# Side-chain swaps in an antibody Fv directed at an antirestriction protein

The target was an antirestriction protein (residues unprefixed): MLTGELAVYGWLDRLSEDYHGGYWHYYEIPGSFYMAPTGHDTLRIVWPLNWCNRTMSADAAGIVATLFALSELCQRPQGADLVDKYCALREFASVHAEASAILAAID

The starting Fv (heavy chain H:, light chain L:, each numbered sequentially): VH: EVQLVESGGGLVQPGGSLRLSCAASEFTVSDYDMSWVRQAPGKGLEWVSVILSDGSTYYADSVKGRFTISRDSSKNTLYLQMNSLRAEDTAVYYCARDESYALMLYWGQGTLVTVSS VL: DIQMTQPPSPLFASVGDRVTITCRASQSIFRTVAWYQQKPGKAPKLLIYKASKLQSGVPSRFSGSGSETEFTLTISSLQPDDFATYYCQQSLFNTVTFGQGTKVEIK

The two are predicted to dock like this:
């Protein structure tokens, strides 16, 4: 709970200079979950390692931050059971209205 | 110019109730997150509550179960219903418009609530 | 709850001084910090958000820095208009906490 949530907040803080804290909602999806900030129209996601510089909705940015967090946590010794969560969220993202932006950010 | 005007403060006995109002102009209250922040005399700022544009609410632990934030779009007004008031609730109460991510850019002038026997 | 600690008030300074105000969070809040200025009888005014971003209309002598748990507000050359109380604010997740304030007074 605390550790996983902090990873999501930390990734969004790192990925977006437009994000500076605030309020979040939790979403359950088939086989997984994500968290997203509220109250914003768009956030710019920048990740130099994959050359991403994309503006997207707060919902899409939350999916991106959650995917980055799950990817990081899966690599820990106790994180093997999160691989299914990552895969399910990526599947959800692939049919999202902003799939192009989300998938570019995580590529 | 964005304006926020609080009203409804006054003197109340411990255990009593008050309803604060915050009239907004130049924007629609339900389009923004709106917060209450209080300041006890000679003390610092204390966040009290927020109502998000989607209607979700959050409260500081010190007021949960006693205070209720709400709004009325037809009157373009934010409210704070304060029940079971205590001496430590004595403060100037500000309403503020949240500029996304809990940044309070626009504030009212404040209304004083005094809880005393 | 996340606690925000500021140094004891008052902080005495003269016009022209470089003034540094610190704020410490009880846990990592990444860069989700804002700074506010308040003068007696007035509502607070937002100065800095995301630890270091200057709000529009705020003089450039104000700057902010820090991440994780340690944050500073700096006034590079104190002006007469800058004698006031300064608050840090955290907003990491669904609650907001202010520091207790640091009052800058004339020496």
């Amino acid at each position: 709970m605390l550790t996983g949530e902090l990873a999501v907040y930390g990734w969004l803080d790192r990925l977006s200079e437009d994000y500076h804290g605030g309020y979040w909602h939790y979403y359950e999806i088939p086989g997984s979950f994500y968290m997203a900030p509220t109250g914003h129209d768009t956030l710019r996601i920048v990740w130099p390692l994959n050359w991403c510089n994309r503006t997207m909705s707060a919902d899409a940015a939350g999916i991106v931050a959650t995917l980055f967090a799950l990817s990081e946590l899966c690599q820990r010794p106790q994180g093997a059971d999160l691989v299914d969560k990552y895969c399910a969220l990526r599947e959800f993202a692939s049919v999202h209205a902003e799939a192009s932006a989300i998938l570019a950010a995580i590529d | 110019e964005v304006q926020l005007v609080e009203s409804g403060g006054g003197l109340v006995q411990p255990g009593g109730s008050l309803r604060l109002s915050c009239a907004a102009s130049e924007f629609t209250v339900s389009d923004y997150d709106m917060s209450w922040v209080r300041q006890a005399p000679g003390k610092g700022l204390e966040w009290v509550s927020v109502i998000l544009s989607d209607g979700s609410t959050y409260y500081a632990d010190s007021v949960k179960g006693r205070f209720t934030i709400s709004r009325d779009s037809s009157k373009n007004t934010l409210y704070l219903q304060m029940n079971s008031l205590r001496a430590e609730d004595t403060a100037v109460y500000y309403c503020a418009r949240d500029e996304s991510y809990a940044l309070m850019l626009y504030w009212g002038q404040g209304t004083l609530v005094t809880v005393s026997s | 709850d996340i606690q925000m600690t500021q140094p004891p008030s008052p902080l005495f300074a003269s016009v022209g001084d470089r003034v540094t105000i610190t704020c410490r969070a009880s846990q990592s809040i990444f860069r989700t910090v804002a700074w506010y200025q308040q003068k007696p009888g007035k509502a607070p005014k937002l100065l800095i958000y995301k630890a270091s971003k200057l709000q529009s209309g705020v003089p450039s002598r104000f700057s902010g820095s820090g991440s994780e748990t340690e944050f500073t507000l700096t006034i590079s050359s104190l002006q007469p208009d800058d004698f006031a109380t300064y608050y840090c604010q955290q907003s990491l997740f669904n609650t907001v906490t202010f520091g207790q304030g640091t009052k800058v007074e004339i020496k």

All structures and binding effects described here, however plausible, were computed rather than measured.

## 1. D to S at position H:98

Versus the starting design, which served as the first template, the D to S mutant was predicted to be a far weaker binder. H:D98, in CDR-H3, had only grazed target Y23, and the mutant could not be placed reliably on the target. So slight a contact did not explain so large a loss.

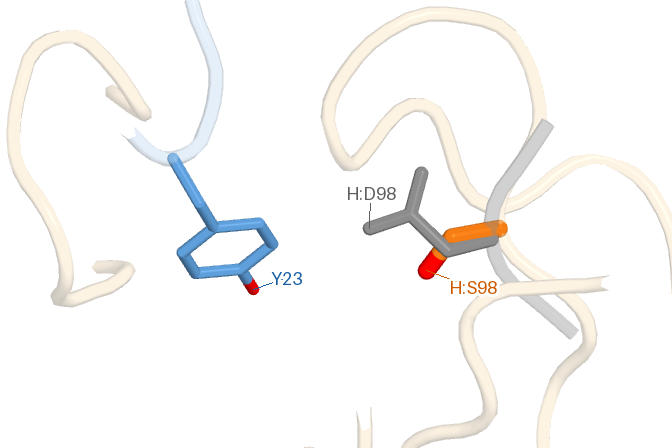
D to S at position H:98 beside target Y23, with the old side chain gray, the new one orange and the target blue. Only one of the repeated predictions is pictured each time, with dashes for its possible hydrogen bonds; the description keeps to bonds found in a majority of the models.

## 2. R to K at position L:31

Carrying R to K in CDR-L1, the binder was expected to attach less firmly. L:R31 had formed salt bridges with target D13 and E17 and a hydrogen bond to the D13 backbone. Lysine held no lasting contact, and L:K50 also lost its bond to that backbone. Charge alone apparently could not replace arginine's longer reach and branched donor group.

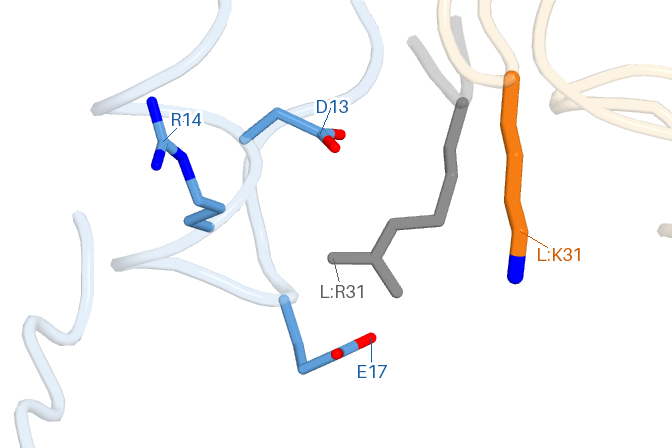
R to K at position L:31, with target D13, R14 and E17.

## 3. Y to T at position H:58

The Y to T swap in CDR-H2 was predicted to leave the Fv less able to bind. H:Y58 had rested against target Y23 and hydrogen-bonded to the W24 backbone. No dependable complex emerged for the mutant, but threonine was probably too short for either role.

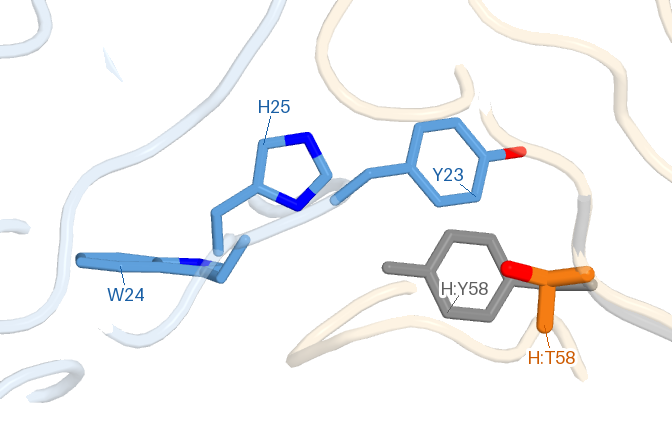
Y to T at position H:58, with target Y23, W24 and H25.

## 4. V to M at position H:50

With V to M in CDR-H2, computed binding went down relative to the template. H:V50 had packed against target Y23. The mutant's placement was uncertain, so crowding of that ring by the longer methionine remained only a possible explanation.

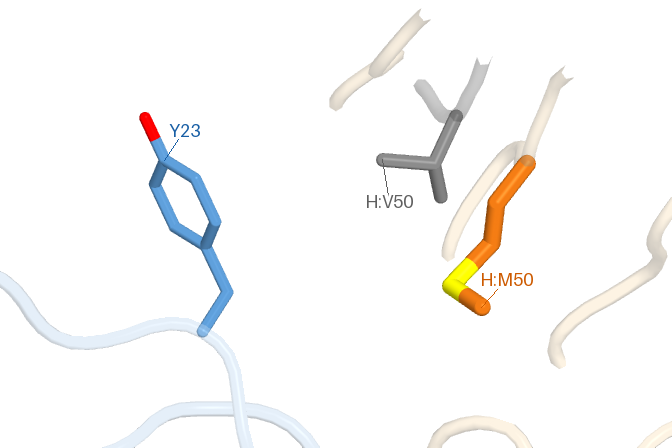
V to M at position H:50, with target Y23.

## 5. S to V at position H:35 and S to Y at position H:100

Versus the template, this double mutant was predicted to be the weaker binder. H:S35, in CDR-H1, had brushed target Y23, whereas valine made no stable contact. In CDR-H3, H:S100 had hydrogen-bonded to the target G39 backbone, whereas tyrosine only skimmed H20 and G39. H:W47 gained packing and a hydrogen bond with Y23, seemingly too little to compensate. Neither swap could be blamed alone.

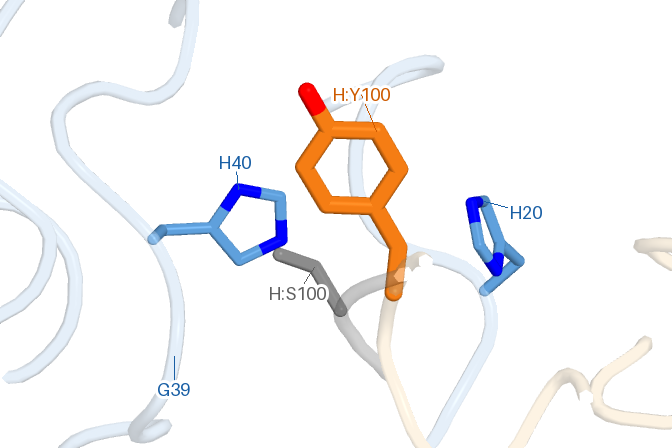
S to Y at position H:100, with target H20, G39 and H40.

## 6. Y to G at position H:101

Carrying Y to G in CDR-H3, the binder was expected to attach more firmly, and it became the template. The tyrosine had lain against target Y19, H20, G21, P37, H40 and L43 and hydrogen-bonded to H40. Glycine made only glancing contacts, but the neighbouring H:S100 backbone gained a hydrogen bond to H20. Removing the ring may have let the loop settle more comfortably against the target.

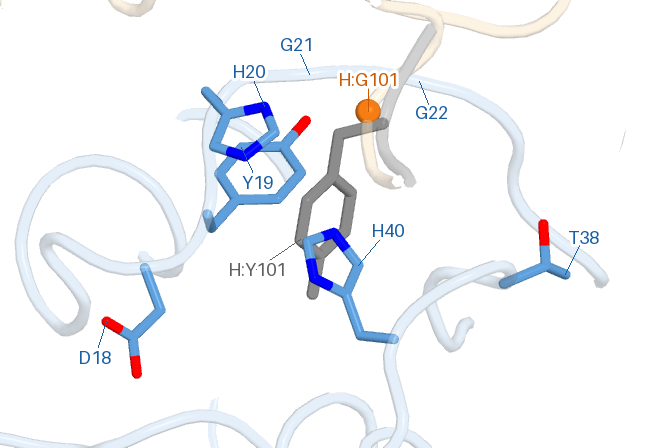
Y to G at position H:101, with target Y19, H20, G21, G22 and H40.

## 7. L to Y at position H:103

The L to Y swap in CDR-H3 was predicted to leave the Fv far less able to bind. Both residues packed against target H20. Although L:K50 and L:F93 gained contacts, H:L52 lost its packing with T38, L:T32 its packing with H20, and H:Y58 its bond to the W24 backbone. The larger ring plausibly shifted the whole Fv.

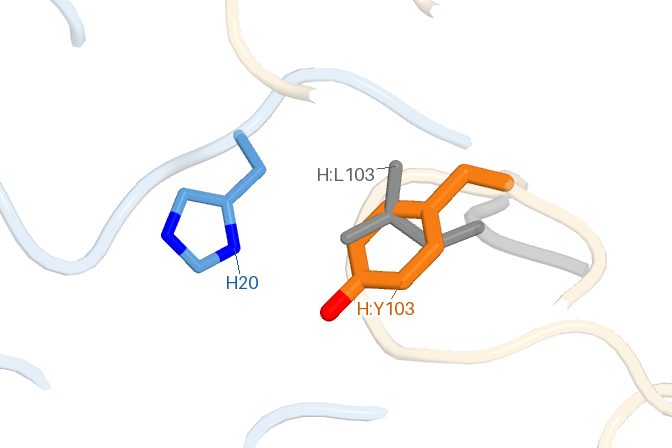
L to Y at position H:103, with target H20.

## 8. S to R at position H:56

With S to R in CDR-H2, computed binding stayed roughly flat, and the template was retained. Serine had scarcely reached target H25, whereas arginine packed against it and formed a hydrogen bond. H:D54 lost its own bond to H25, suggesting that one partner had merely replaced another.

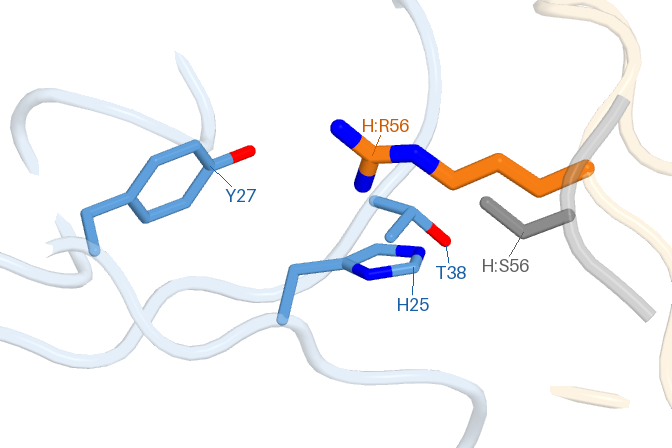
S to R at position H:56, with target H25, Y27 and T38.

## 9. L to W at position L:92

Versus the template, the L to W mutant was predicted to be the weaker binder. Both side chains leaned on target Y9, and their CDR-L3 neighbours gained contacts in the mutant. However, H:L52 packing with T38, L:K50 packing with E17 and the H:Y58 bond to W24 disappeared. As at H:103, extra bulk seemed to disturb distant contacts.

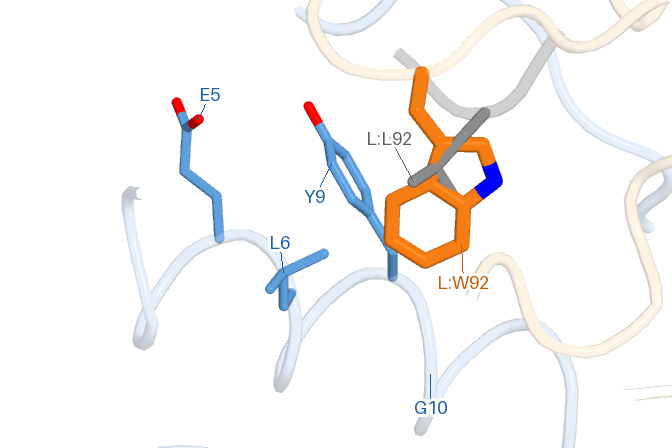
L to W at position L:92, with target E5, L6, Y9 and G10.

## 10. S to R at position H:100

Carrying S to R, the binder was expected to attach about as firmly, and the swap was not kept. The backbone hydrogen bond to target H20 persisted, while packing with H40 gave way to packing with L43 and a bond to the T42 backbone. The main chain perhaps mattered more here than the side chain.

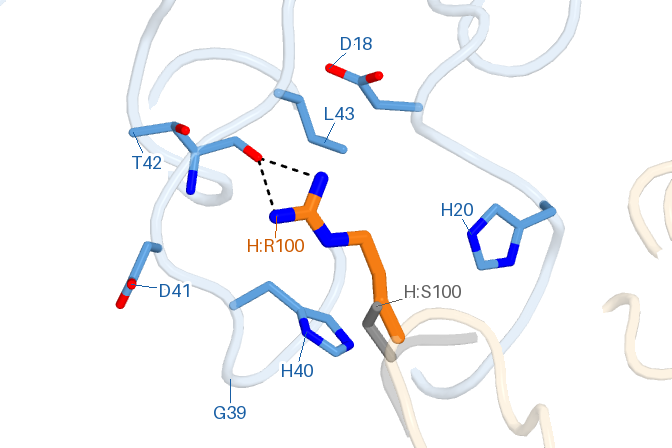
S to R at position H:100, with target H20, H40, T42 and L43.

## 11. F to L at position L:30

The F to L swap in CDR-L1 was predicted to leave the Fv less able to bind. Phenylalanine had covered the target's helical residues L6, Y9, G10 and D13; leucine reached only Y9 and G10. L:R31 lost its salt bridge to E17, and both it and L:K50 lost bonds to the D13 backbone. The broad ring probably helped position this polar network.

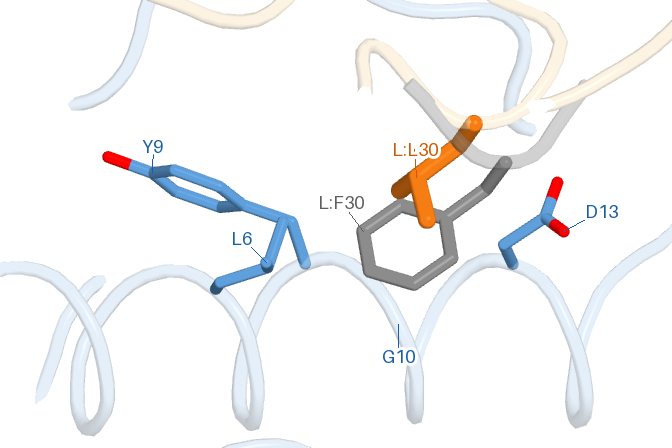
F to L at position L:30, with target L6, Y9, G10 and D13.

## 12. V to L at position L:33 and F to G at position L:93

With these two swaps, computed binding went up, and both entered the template. Neither residue at L:33, in CDR-L1, engaged the target consistently. In CDR-L3, L:F93 had packed against target Y9 and W24, which glycine only brushed. L:V96 gained packing with Y23, while L:N94 lost its backbone bond to G22. The loop may have resettled, but the gain could not be assigned to either swap.

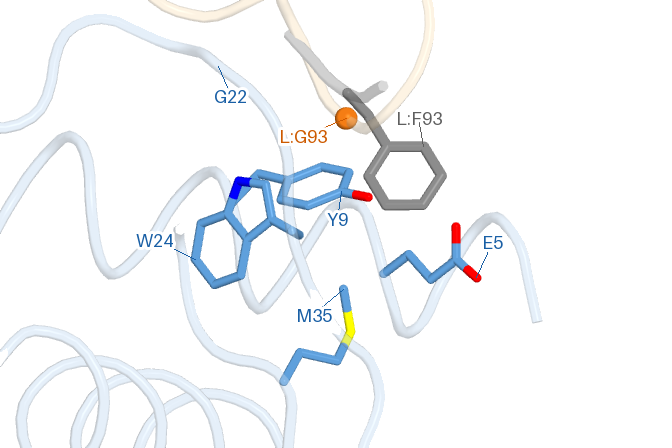
F to G at position L:93, with target Y9, G22 and W24.

## 13. G to Y at position L:93

Versus the template, the G to Y mutant was predicted to bind about equally well, so glycine stayed. Tyrosine restored packing with target Y9, the L:N94 bond to G22 returned, and H:Y58 and L:L92 gained contacts, but L:V96 left Y23. This tolerance of a ring argued against attributing the preceding gain simply to reduced bulk.

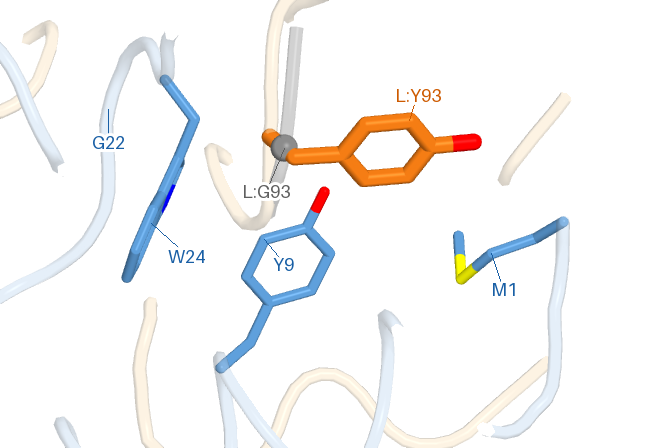
G to Y at position L:93, with target Y9, G22 and W24.

## 14. S to E at position H:100 and N to R at position L:94

Carrying both swaps, the binder was expected to attach with similar firmness, and neither was adopted. H:E100 kept the backbone bond to target H20 and packed against G39 and H40. L:R94 exchanged asparagine's bond to the W24 backbone for a salt bridge with E5. Elsewhere, target Y23 gained packing from H:W47 and H:Y58 but lost a hydrogen bond from H:D98. Gains and losses may have cancelled.

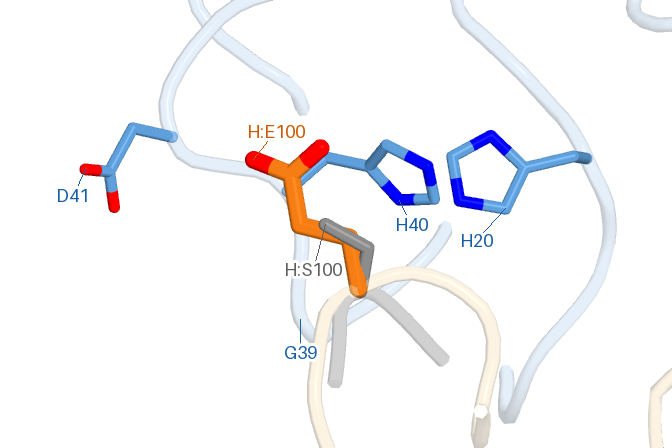
S to E at position H:100, with target H20, G39 and H40.

## 15. D to E at position H:98

The D to E swap was predicted to leave the Fv better able to bind, and it joined the template. Aspartate had by now formed a hydrogen bond with target Y23; glutamate kept it and added packing. H:S100 gained a further bond to H20, and L:K50 traded packing with E17 for a salt bridge. Given the earlier loss with serine, this site seemed to favor a carboxylate, with glutamate's extra methylene improving its reach.

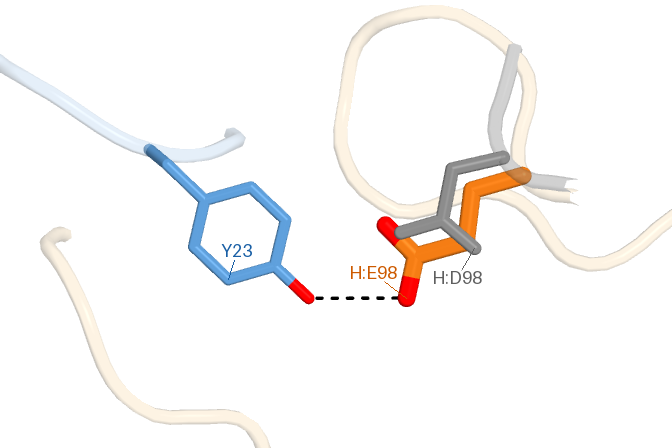
D to E at position H:98, with target Y23.

## 16. G to E at position H:101

With G to E, computed binding fell steeply relative to the template. Where glycine had hardly touched the target, glutamate pressed against Y19 through G22 and H40, hydrogen-bonding to H20, G21 and H40. Yet H:S100 lost its backbone bond to H20 and its packing with G39 and H40. Like tyrosine, glutamate apparently obstructed its neighbour, and partly burying a charge may have added to the cost.

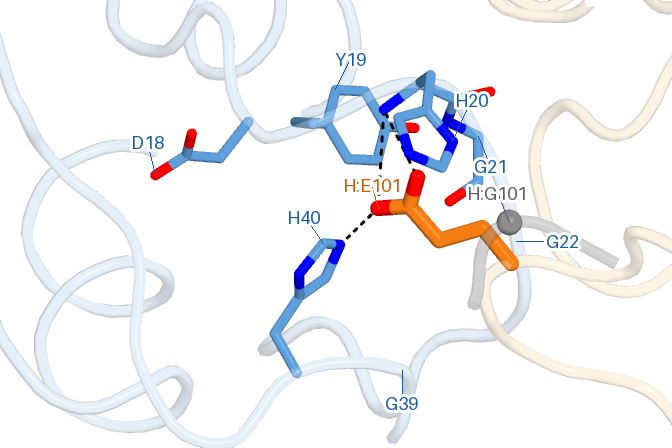
G to E at position H:101, with target Y19, H20, G21, G22 and H40.

## What the predictions favored

The best design came from mutant 15 and carried H:E98, H:G101, L:L33 and L:G93. It was predicted to bind far better than the starting Fv, with a confidently modelled interface.

Its sequence was: VH: EVQLVESGGGLVQPGGSLRLSCAASEFTVSDYDMSWVRQAPGKGLEWVSVILSDGSTYYADSVKGRFTISRDSSKNTLYLQMNSLRAEDTAVYYCAREESGALMLYWGQGTLVTVSS VL: DIQMTQPPSPLFASVGDRVTITCRASQSIFRTLAWYQQKPGKAPKLLIYKASKLQSGVPSRFSGSGSETEFTLTISSLQPDDFATYYCQQSLGNTVTFGQGTKVEIK

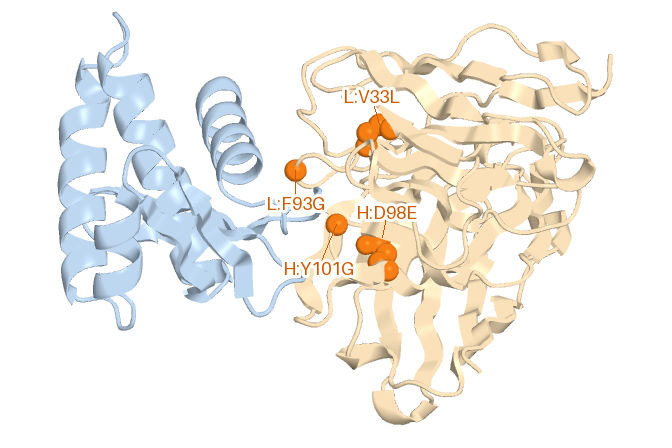
The whole final complex, with the target pale blue, the binder pale orange and side chains that differ from the start as orange spheres.

Along the target helix and the adjoining loop, the predictions favored an aromatic ring at L:30 and arginine at L:31, which joined L:K50 and L:K53 in engaging the acidic patch of D13 and E17. Around target Y23 and W24, they favored compact valine at H:50, tyrosine at H:58 and an acid, preferably glutamate, at H:98. At target H20, they favored glycine at H:101, which apparently freed the H:100 backbone to hydrogen-bond. L:L33 and L:G93 were supported only as a pair, while H:56, H:100 and L:93 each tolerated quite different side chains.

The swaps to avoid were large aromatics in place of the leucines at H:103 and L:92, methionine at H:50, bulky or charged residues at H:101, and shorter side chains at L:30, L:31, H:58 and H:98. Added local contacts did not improve predicted binding when they came at the expense of established hydrogen bonds elsewhere.